# Reshaping an antibody against ribosome-binding factor A

A phenylalanine sits in a loop just past a beta strand of ribosome-binding factor A from Chloroflexota, offering an aromatic ring to a binder. Nearby are small polar side chains and a helix studded with charges.

Target sequence: MNRRLDRINFTIRKILGEIISTDLSDPRLSSVISVTEVSTSPDLANASVYISVFLNEQTSDDVLKALSAASGKMQKLLSGRVRIRRIPKLTFFIDSHIDDGLRMDTLISDAIASDNK

Starting antibody Fv: VH: DVQLQESGPSLVKPSQTLSLTCSVTGDSILSNAWSWIRKFPGNRLEYMGYVSSKGDTKYNPSLKSRISITRDTSKNQYYLDLNSVTTEDTATYYCANLAMQYWGQGTLVTVSA VL: DIVLTQSPATLSVTPGNSVSLSCRASQSDSGLLHWYQQKSHESPRLLIKATSIRMSGIPSRFSGSGSGTDFTLSINSVETEDFGMYFCQQYTQNTVTFGGGTKLEIK

The two are predicted to dock like this:
């Protein structure tokens, strides 16, 4: 992972955190939400955005649905605040895993695949 | 780089208010939720509370009536006020984001007559 | 609320040997547990998030496992820089809880 991509990831993480706190009014986002990590593809086409949800007044699924519904707005707002060659499409993931019914190997496989690209 | 730095008095008298500042650089106060944590003599950690990215607060029930966490977005700082301190409040105080990825270096506050 | 019990309170080990640190939650609420290292005169450092995910820059000799109420931090081939305090932590519905810590010290 190169230094430029790390700097891009850090900048996107900061700006998305601000956008979620100040520019989104969806009631499903009333919970305490932090953007903990961003992983942007080297061609800047896609970014995986990891979030933690604290004080789960909303389900993690509801938060992900709200963020996914707002992803176009967030991408547009991001384009006005960051100077990079390409503004990535945003995909959101929960940083923590709380449901015993989920397949753990699916989550591990997704993390391994993103590291191999 | 995100950096957090605690500042404030190192000595506070019993019954007074302990007031600390956390200065945040490399990140915006609005992009995270921010916490205060303290470590007592004997290495026990206690989570004190947070202020969310939207400005809402949540406090450890053990501190409920004594604690206030506030922020100033124009200075990129957030604050701890702990009222009516006793010698049992002697600890090293840390600021950190809620996900606890970034920590200040800590400041020792002694409560003594 | 949830209580995190770490054992042992102190663990003496010769460098090069492997150790396991235990953290037990009083309830199986969130199912995920975080591990921190704190060396003398330093701030805590997040080692493992979400039970088993090693943070960037953390050596591969550290690993986490567990589920339900029982969680383990494993350190394979302990090095001299590994000595210090280790804390487990959970986010619960309305609070953040730390374990009492395990002191890892040289034998």
């Amino acid at each position: 992972m190169n230094r430029r991509l790390d700097r891009i990831n850090f900048t996107i993480r900061k700006i998305l955190g601000e956008i979620i706190s100040t520019d989104l009014s969806d009631p499903r986002l009333s919970s305490v939400i932090s953007v903990t990590e961003v992983s942007t593809s080297p061609d800047l086409a896609n970014a995986s955005v990891y979030i933690s949800v604290f004080l789960n007044e909303q389900t993690s699924d509801d938060v992900l649905k709200a963020l996914s519904a707002a992803s176009g707005k967030m991408q547009k707002l991001l384009s006005g605040r960051v100077r990079i060659r390409r503004i990535p499409k945003l995909t959101f993931f929960i940083d923590s895993h709380i449901d015993d019914g989920l397949r753990m190997d699916t989550l591990i496989s997704d993390a391994i695949a993103s590291d191999n690209k | 780089d995100v950096q957090l730095q605690e500042s404030g008095p190192s000595l506070v008298k019993p019954s007074q208010t302990l007031s600390l500042t956390c200065s945040v650089t490399g990140d915006s106060i609005l992009s995270n939720a921010w916490s205060w944590i303290r470590k007592f003599p004997g290495n026990r950690l206690e989570y004190m509370g947070y202020v969310s990215s939207k400005g809402d607060t949540k406090y450890n029930p053990s501190l409920k009536s004594r604690i206030s966490i506030t922020r100033d977005t124009s200075k990129n700082q957030y604050y701890l006020d702990l009222n009516s301190v006793t010698t049992e409040d002697t600890a090293t105080y840390y600021c950190a984001n809620l996900a606890m990825q970034y920590w200040g270096q800590g400041t020792l506050v002694t409560v003594s007559a | 609320d949830i209580v995190l019990t770490q054992s042992p309170a102190t663990l003496s080990v010769t460098p090069g040997n492997s150790v396991s640190l235990s953290c037990r939650a009083s309830q199986s609420d969130s199912g995920l547990l975080h591990w921190y290292q704190q060396k003398s005169h330093e701030s805590p450092r997040l080692l493992i998030k979400a039970t088993s995910i090693r943070m960037s820059g953390i050596p591969s000799r550290f690993s986490g496992s567990g589920s339900g109420t029982d969680f383990t931090l494993s350190i394979n081939s302990v090095e001299t820089e590994d000595f210090g305090m280790y804390f487990c932590q959970q986010y619960t519905q309305n609070t953040v809880t730390f374990g009492g810590g395990t002191k890892l010290e040289i034998k």

All structures and outcomes here come from computer modelling, and none has been tested in the lab.

Numbering is sequential along each chain. Antibody residues are marked VH or VL, and unmarked residues belong to the target. Each variant is built on, and compared with, the working design, meaning the best so far. The starting antibody has no reliable modelled pose.

## VH asparagine 32 to serine, VH serine 52 to alanine, VL tyrosine 91 to phenylalanine

What comes of trimming polar groups in CDR-H1, H2 and L3?

Prediction: Binding is weaker. One amide shrinks to a hydroxyl and the other side chains lose their hydroxyls, but with no dependable pose before or after, contacts cannot explain the loss.

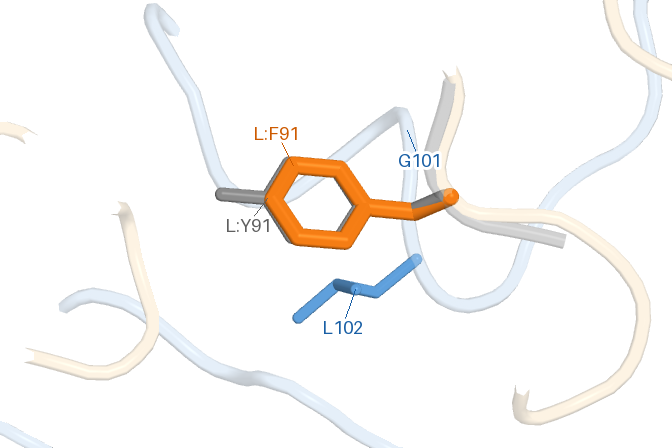
VL tyrosine 91 to phenylalanine, overlaid near Gly101 and Leu102, with the old side chain gray, the new one orange and target residues blue. Dashes in these pictures mark polar contacts in a single prediction; only those that persist from model to model count as bonds in the text.

## VH serine 53 to tyrosine, VL leucine 32 to isoleucine, VL tyrosine 91 to arginine

How do a ring in CDR-H2, altered branching in L1 and a charge in L3 fare?

Prediction: The variant comes out behind. Its placement is still uncertain, so no single substitution can be blamed.

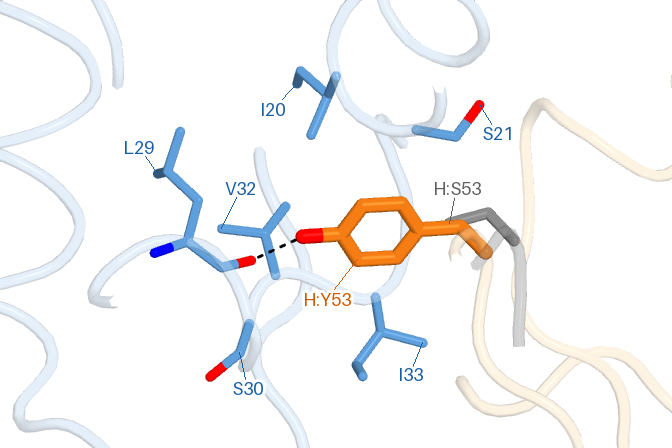
VH serine 53 to tyrosine, near Ile20, Ser21, Val32 and Ile33.

## VH serine 28 to leucine, VL serine 30 to valine, VL threonine 95 to arginine

What if hydroxyls give way to hydrocarbon in CDR-H1 and L1, and to a charge in L3?

Prediction: Affinity decreases. The model offers no trustworthy contacts to show why, and the starting antibody remains the working design.

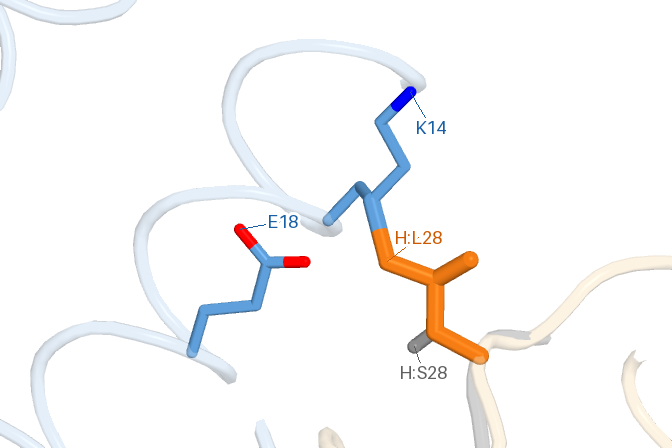
VH serine 28 to leucine, overlaid near Lys14 and Glu18.

## VH alanine 99 to tryptophan

What does a large ring do in CDR-H3?

Prediction: A loss. Tryptophan offers far more packing surface than alanine, yet the antibody still finds no settled position on the target.

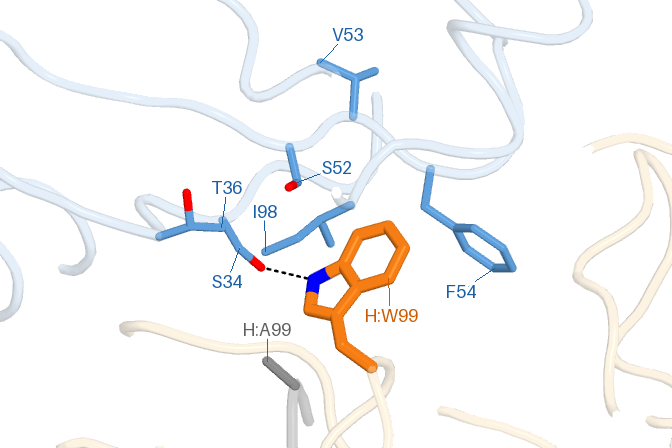
VH alanine 99 to tryptophan, near Ser34, Thr36 and Phe54.

## VH leucine 30 to isoleucine

Does moving a single methyl group in CDR-H1 matter?

Prediction: Binding is stronger, and a credible pose appears. VH Ile30 rests against Glu18 on the helix, while its backbone hydrogen-bonds to Ser21. Isoleucine branches closer to the backbone than leucine does, which may favor a loop shape that fits the helix. This becomes the working design.

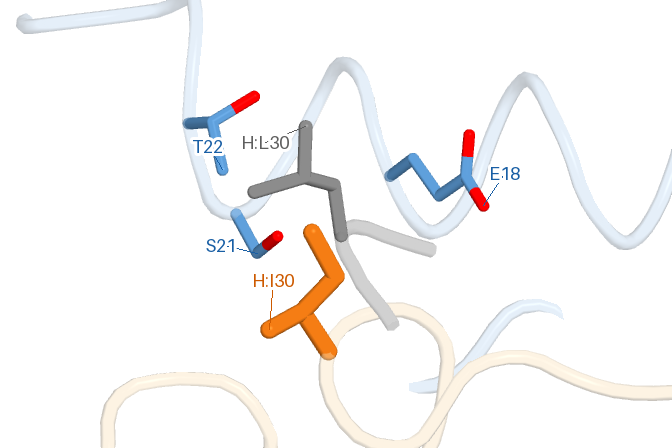
VH leucine 30 to isoleucine, beside Glu18, Ser21 and Thr22.

## VH alanine 99 to tryptophan, with VH Ile30 present

How does the same CDR-H3 substitution behave in this background?

Prediction: A large loss. VH Ala99 lies against Ile98, and with tryptophan in its place the pose becomes unreliable. The ring may be too bulky for an arrangement that suits a methyl group.

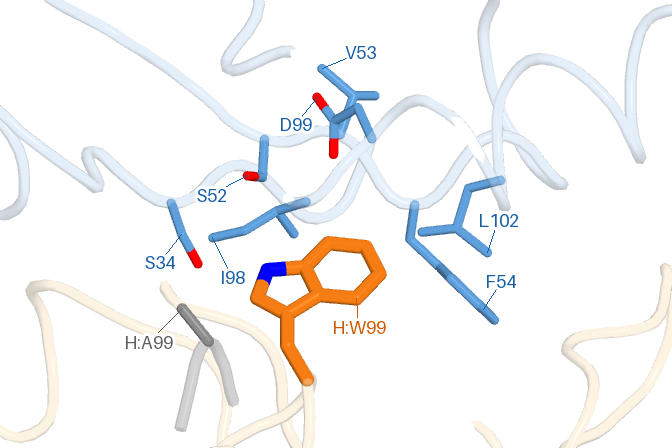
VH alanine 99 to tryptophan, near Phe54, Ile98 and Leu102.

## VH alanine 99 to tryptophan, VL alanine 50 to histidine, VL tyrosine 91 to methionine

What happens when the tryptophan arrives alongside changes in CDR-L2 and L3?

Prediction: Affinity increases, and the antibody shifts on the target. VH residue 99 leaves Ile98 for the strands, where the tryptophan lies across Ser34, Thr36, Ser52 and Val53 and hydrogen-bonds to Ser34. Small side chains like these leave room for a broad ring.

VL His50 keeps the alanine's contact with Ser96, and adds packing on Asp95 and a hydrogen bond to its backbone. VL Met91 holds on to Phe54 but gives up the tyrosine's contacts with His97, Ile98 and Leu102. Elsewhere, VH Ser28 reaches Lys14 and VL Val96 reaches Phe54, while VL Leu32 leaves Gly101 and VL His34 leaves His97.

Since tryptophan alone is a predicted loss, one or both VL substitutions appear to enable this arrangement. All three are carried forward.

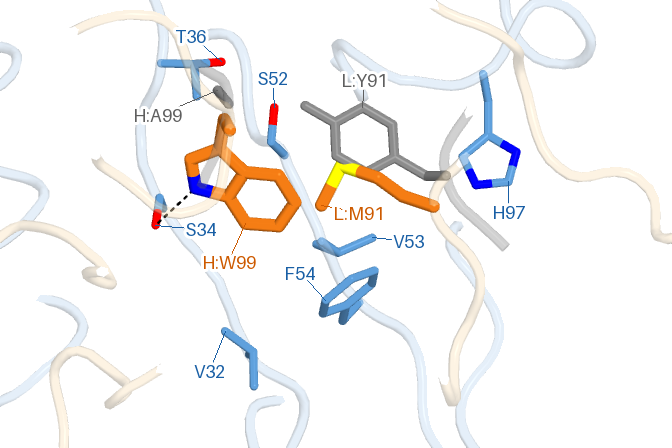
VH alanine 99 to tryptophan and VL tyrosine 91 to methionine, with Ser34, Thr36, Ser52 and Phe54.

## VH serine 31 to histidine, VL histidine 50 to proline, VL methionine 91 to isoleucine

What follows from new side-chain shapes in CDR-H1, L2 and L3?

Prediction: Binding is much weaker, with no reliable pose. VH Ser31 nestles against Lys14, Gly17 and Glu18, where histidine may be too large. Proline cannot reproduce the VL histidine's hydrogen bond, and isoleucine may meet Phe54 less easily than flexible methionine. Any of these could contribute.

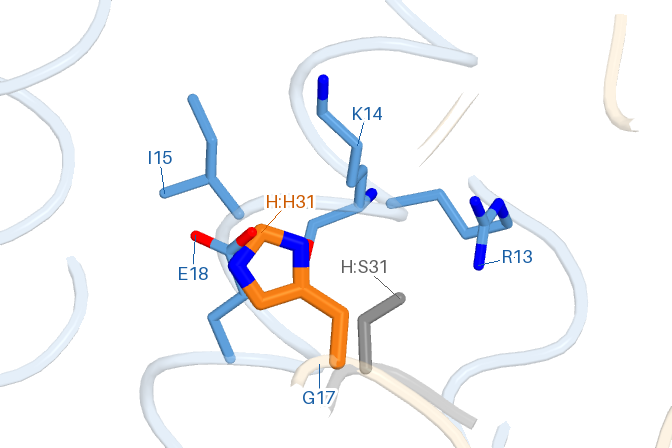
VH serine 31 to histidine, overlaid near Lys14, Gly17 and Glu18.

## VH lysine 54 to serine, VL histidine 50 to alanine, VL glutamine 93 to tyrosine

How does the design take smaller residues in CDR-H2 and L2 with a larger one in L3?

Prediction: It falls far behind, and its placement becomes uncertain. In the working design, VH Lys54 lies on Ser21 and hydrogen-bonds to the Leu29 backbone, and VL His50 bonds to the Asp95 backbone. The shorter replacements probably reach neither backbone. VL Gln93 only grazes Phe54 and Leu55, and the tyrosine's role is unclear.

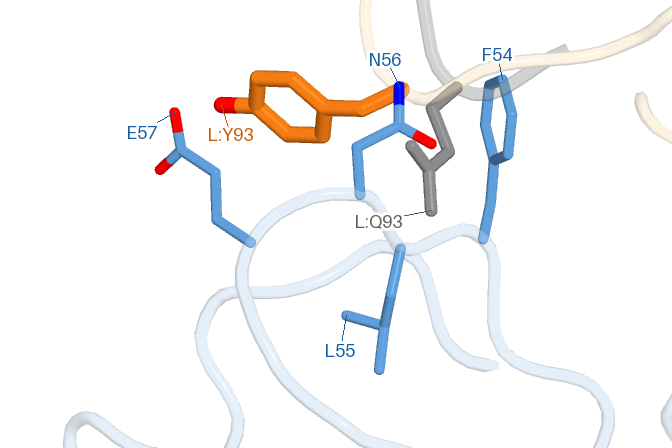
VL glutamine 93 to tyrosine, near Phe54, Leu55 and Asn56.

## VH tyrosine 50 to phenylalanine, VH serine 53 to isoleucine, VH leucine 98 to phenylalanine

What is the effect of more hydrophobic character across CDR-H2 and H3?

Prediction: Affinity drops sharply, and no convincing pose remains. VH Tyr50 sits on Val32 and Phe54, VH Leu98 also meets Phe54, and VH Ser53 brushes Ser21 and Ile33. Added bulk may crowd this area, though the lost tyrosine hydroxyl could matter too.

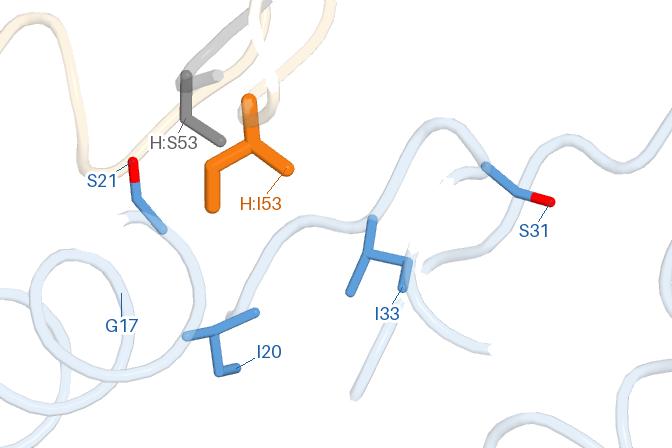
VH serine 53 to isoleucine, near Ile20, Ser21 and Ile33.

## VL glycine 31 to proline

What does stiffening CDR-L1 do?

Prediction: Binding is weaker. Neither residue makes lasting contact with the target, so the cause looks indirect. Glycine allows backbone angles that proline forbids, and the loop may rely on them.

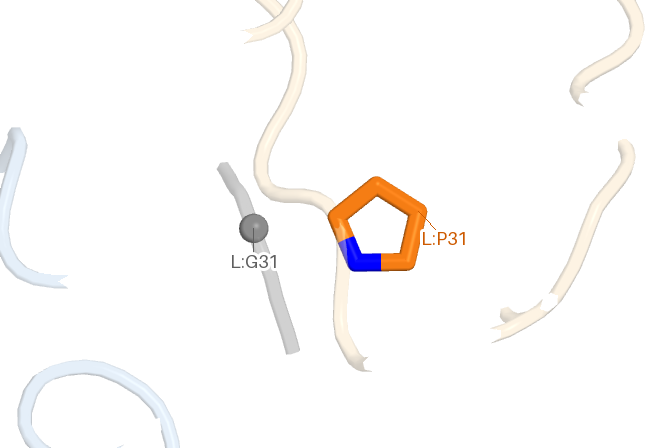
VL glycine 31 to proline in overlay, with no target residue close enough to draw.

## VH glycine 26 to phenylalanine, VH aspartate 27 to glutamine, VL glutamine 93 to leucine

How do a ring and a neutralized charge in CDR-H1 combine with a leucine in L3?

Prediction: A large loss, leaving no dependable pose. VH Asp27 forms a salt bridge with Arg13 that neutral glutamine cannot make, which is one plausible cause. The other positions make only glancing contact, VH Gly26 with Phe10 and Lys14, and VL Gln93 with Phe54 and Leu55, but their substitutions may share the blame.

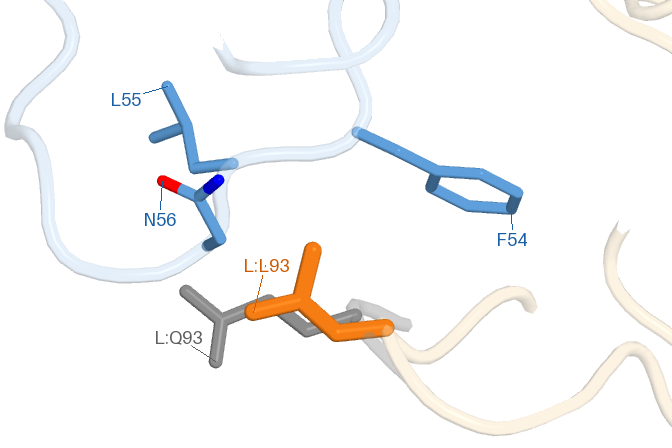
VL glutamine 93 to leucine, overlaid near Phe54, Leu55 and Asn56.

## VH serine 53 to alanine, VH tryptophan 99 to tyrosine, VL lysine 49 to arginine

What do conservative substitutions in CDR-H2, H3 and the VL framework bring?

Prediction: Binding is far weaker. VH Tyr99 still touches Ser34 and Ser52 but loses Thr36, Val53 and the hydrogen bond, and VH Gln101 stops packing on Thr36. VL Arg49 preserves the salt bridge to Asp95 but comes close to the like charge of Arg103. VH Ala53 loses a faint contact with Ile33. Reduced strand coverage and charge repulsion are both plausible costs.

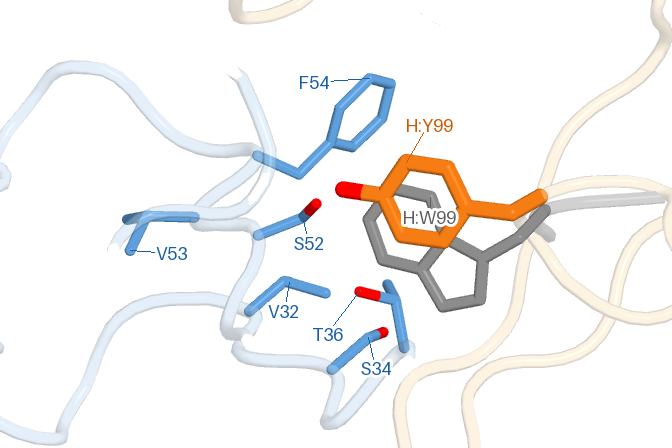
VH tryptophan 99 to tyrosine, with Ser34, Thr36, Ser52 and Val53.

## VH glutamine 101 to phenylalanine

What happens when a CDR-H3 amide becomes an aromatic ring?

Prediction: Affinity is about unchanged. The glutamine lies on Thr36 and hydrogen-bonds to its backbone, whereas phenylalanine makes no stable contact. VH Trp99 loses its bond to Ser34, VH Leu98 leaves Phe54 and VH Ser52 leaves Val32. New packing may compensate, as VH Met100 meets Arg13 and Thr36 and VH Trp99 meets Val32. The working design keeps glutamine.

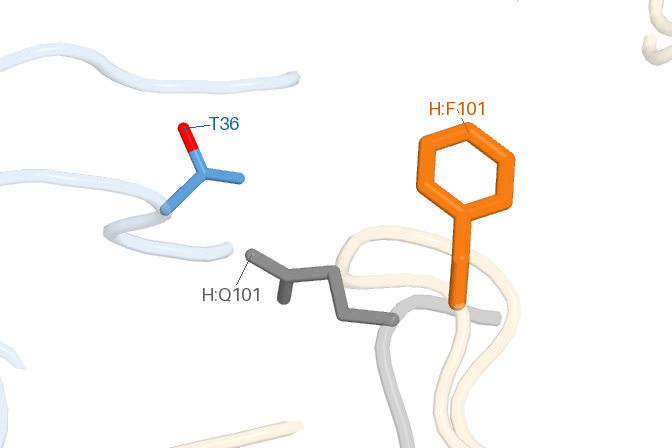
VH glutamine 101 to phenylalanine, near Thr36.

## VH glycine 26 to isoleucine, VH tyrosine 50 to leucine, VL glutamine 93 to isoleucine

How do branched hydrocarbons fare in CDR-H1, H2 and L3?

Prediction: The variant comes out behind, despite some new contacts. VH Ile26 presses on Phe10 and its backbone hydrogen-bonds to Lys14, while VL Ile93 remains peripheral. VH Leu50 keeps Phe54 but trades Val32 for Leu55. VH Lys54 switches its backbone partner from Leu29 to Ile20, VH Trp99 loses Val53 and VH Ser28 loses Lys14. The new contacts may not make up for the disturbed ones.

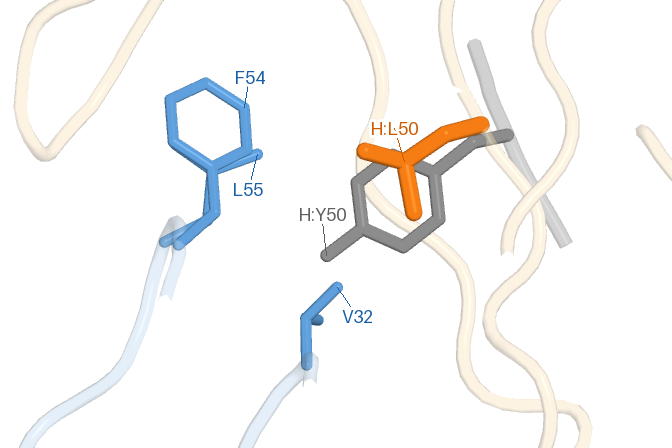
VH tyrosine 50 to leucine, with Val32, Phe54 and Leu55.

## VH serine 31 to alanine, VH tryptophan 99 to alanine, VL methionine 91 to phenylalanine

What if CDR-H1 and H3 get alanines while L3 gets a ring?

Prediction: Affinity decreases steeply, and the pose is no longer reliable. Alanine cannot cover the strands as VH Trp99 does, and the earlier pose with VH Ala99 has different VL partners. The changes facing the helix and Phe54 may add to the loss.

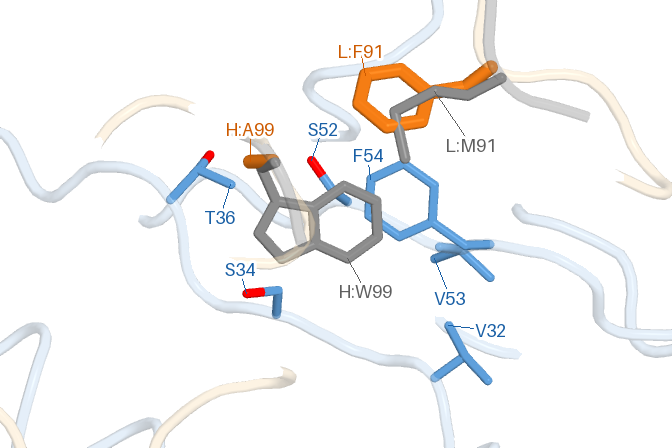
VH tryptophan 99 to alanine and VL methionine 91 to phenylalanine, near Ser34, Thr36 and Phe54.

## VH alanine 33 to serine, VH tryptophan 99 to proline, VL histidine 50 to alanine

What results from a hydroxyl in CDR-H1 and compact residues in H3 and L2?

Prediction: Binding is much weaker. Of the tryptophan's partners, VH Pro99 retains only Thr36. VL Ala50 loses Asp95 and just skims Ser96, while VH Ser33 is marginal, like the alanine before it. A new bond from the VH Leu98 backbone to Ser34 apparently cannot offset the lost packing.

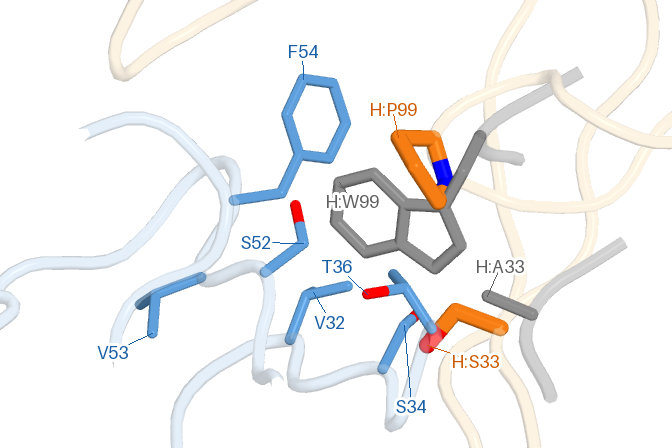
VH tryptophan 99 to proline and VH alanine 33 to serine, with Val32, Ser34 and Thr36.

## VH asparagine 32 to aspartate, VL leucine 32 to proline, VL threonine 95 to phenylalanine

How does an acid in CDR-H1 combine with proline in L1 and phenylalanine in L3?

Prediction: A gain, and all three substitutions are kept. VH Asp32 maintains the asparagine's hydrogen bond to Ser34. VL Pro32 gives up the leucine's contact with His97, and VL Phe95 only brushes Phe54, as threonine does. These contacts do not explain the gain. A stronger hydrogen bond from the carboxylate, or better loop shapes, are possibilities.

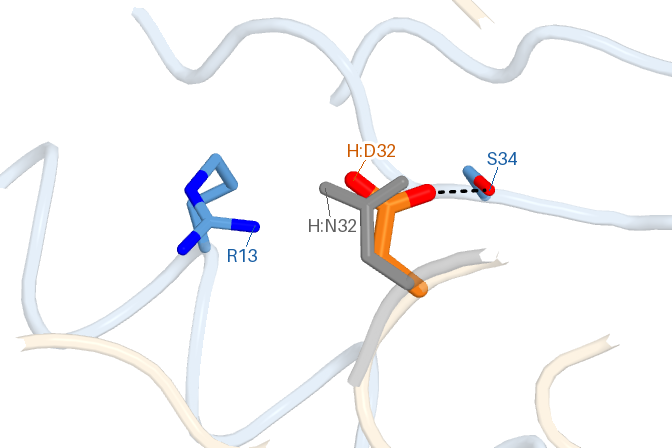
VH asparagine 32 to aspartate, with Arg13 and Ser34.

## The final design

That variant is the best overall. It comes out far ahead of the start in the prediction, with moderate confidence in its interface. It carries the new VH Ile30, Asp32 and Trp99, and VL Pro32, His50, Met91 and Phe95.

Final sequence: VH: DVQLQESGPSLVKPSQTLSLTCSVTGDSIISDAWSWIRKFPGNRLEYMGYVSSKGDTKYNPSLKSRISITRDTSKNQYYLDLNSVTTEDTATYYCANLWMQYWGQGTLVTVSA VL: DIVLTQSPATLSVTPGNSVSLSCRASQSDSGPLHWYQQKSHESPRLLIKHTSIRMSGIPSRFSGSGSGTDFTLSINSVETEDFGMYFCQQMTQNFVTFGGGTKLEIK

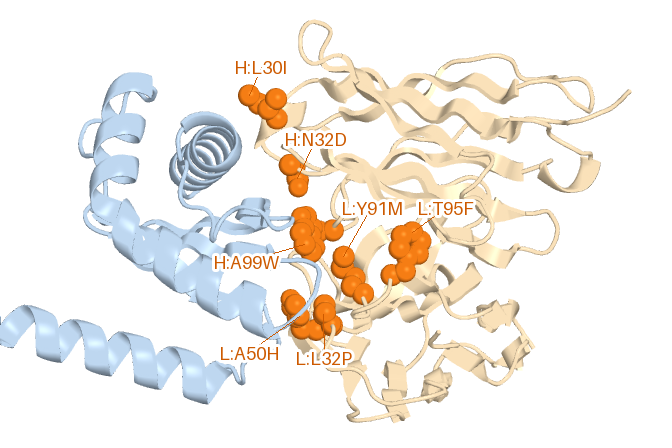
The final complex, with the target pale blue, the antibody pale orange and side chains that differ from the start as orange spheres.

## What this target wants from a binder

The predictions favor a broad ring on the strands and a hydrophobic surround for Phe54. VH Trp99 covers Ser34, Thr36, Ser52 and Val53, and joins VH Tyr50, VH Leu98, VL Met91 and VL Val96 around the phenylalanine. The tryptophan is favored only in company with VL His50, which rests on Ser96, and VL Met91.

Along the helix, the modelled fit uses beta-branched VH Ile30 against Glu18, small VH Ser31 over Gly17 and VH Ser28 hydrogen-bonding to Glu18. Charges meet their opposites, with VH Asp27 at Arg13 and VL Lys49 at Glu37 and Asp95. VH Asp32 bonds to Ser34, and long VH Lys54 reaches the Leu29 backbone. The bond from VH Gln101 to Thr36 appears replaceable.

The predictions disfavor proline at VL 31. Less certainly, because the substitutions come in groups, they argue against shrinking VH Trp99 or VL His50 in this pose, neutralizing VH Asp27, crowding Phe54 or the helix, and bringing positive charge close to Arg103.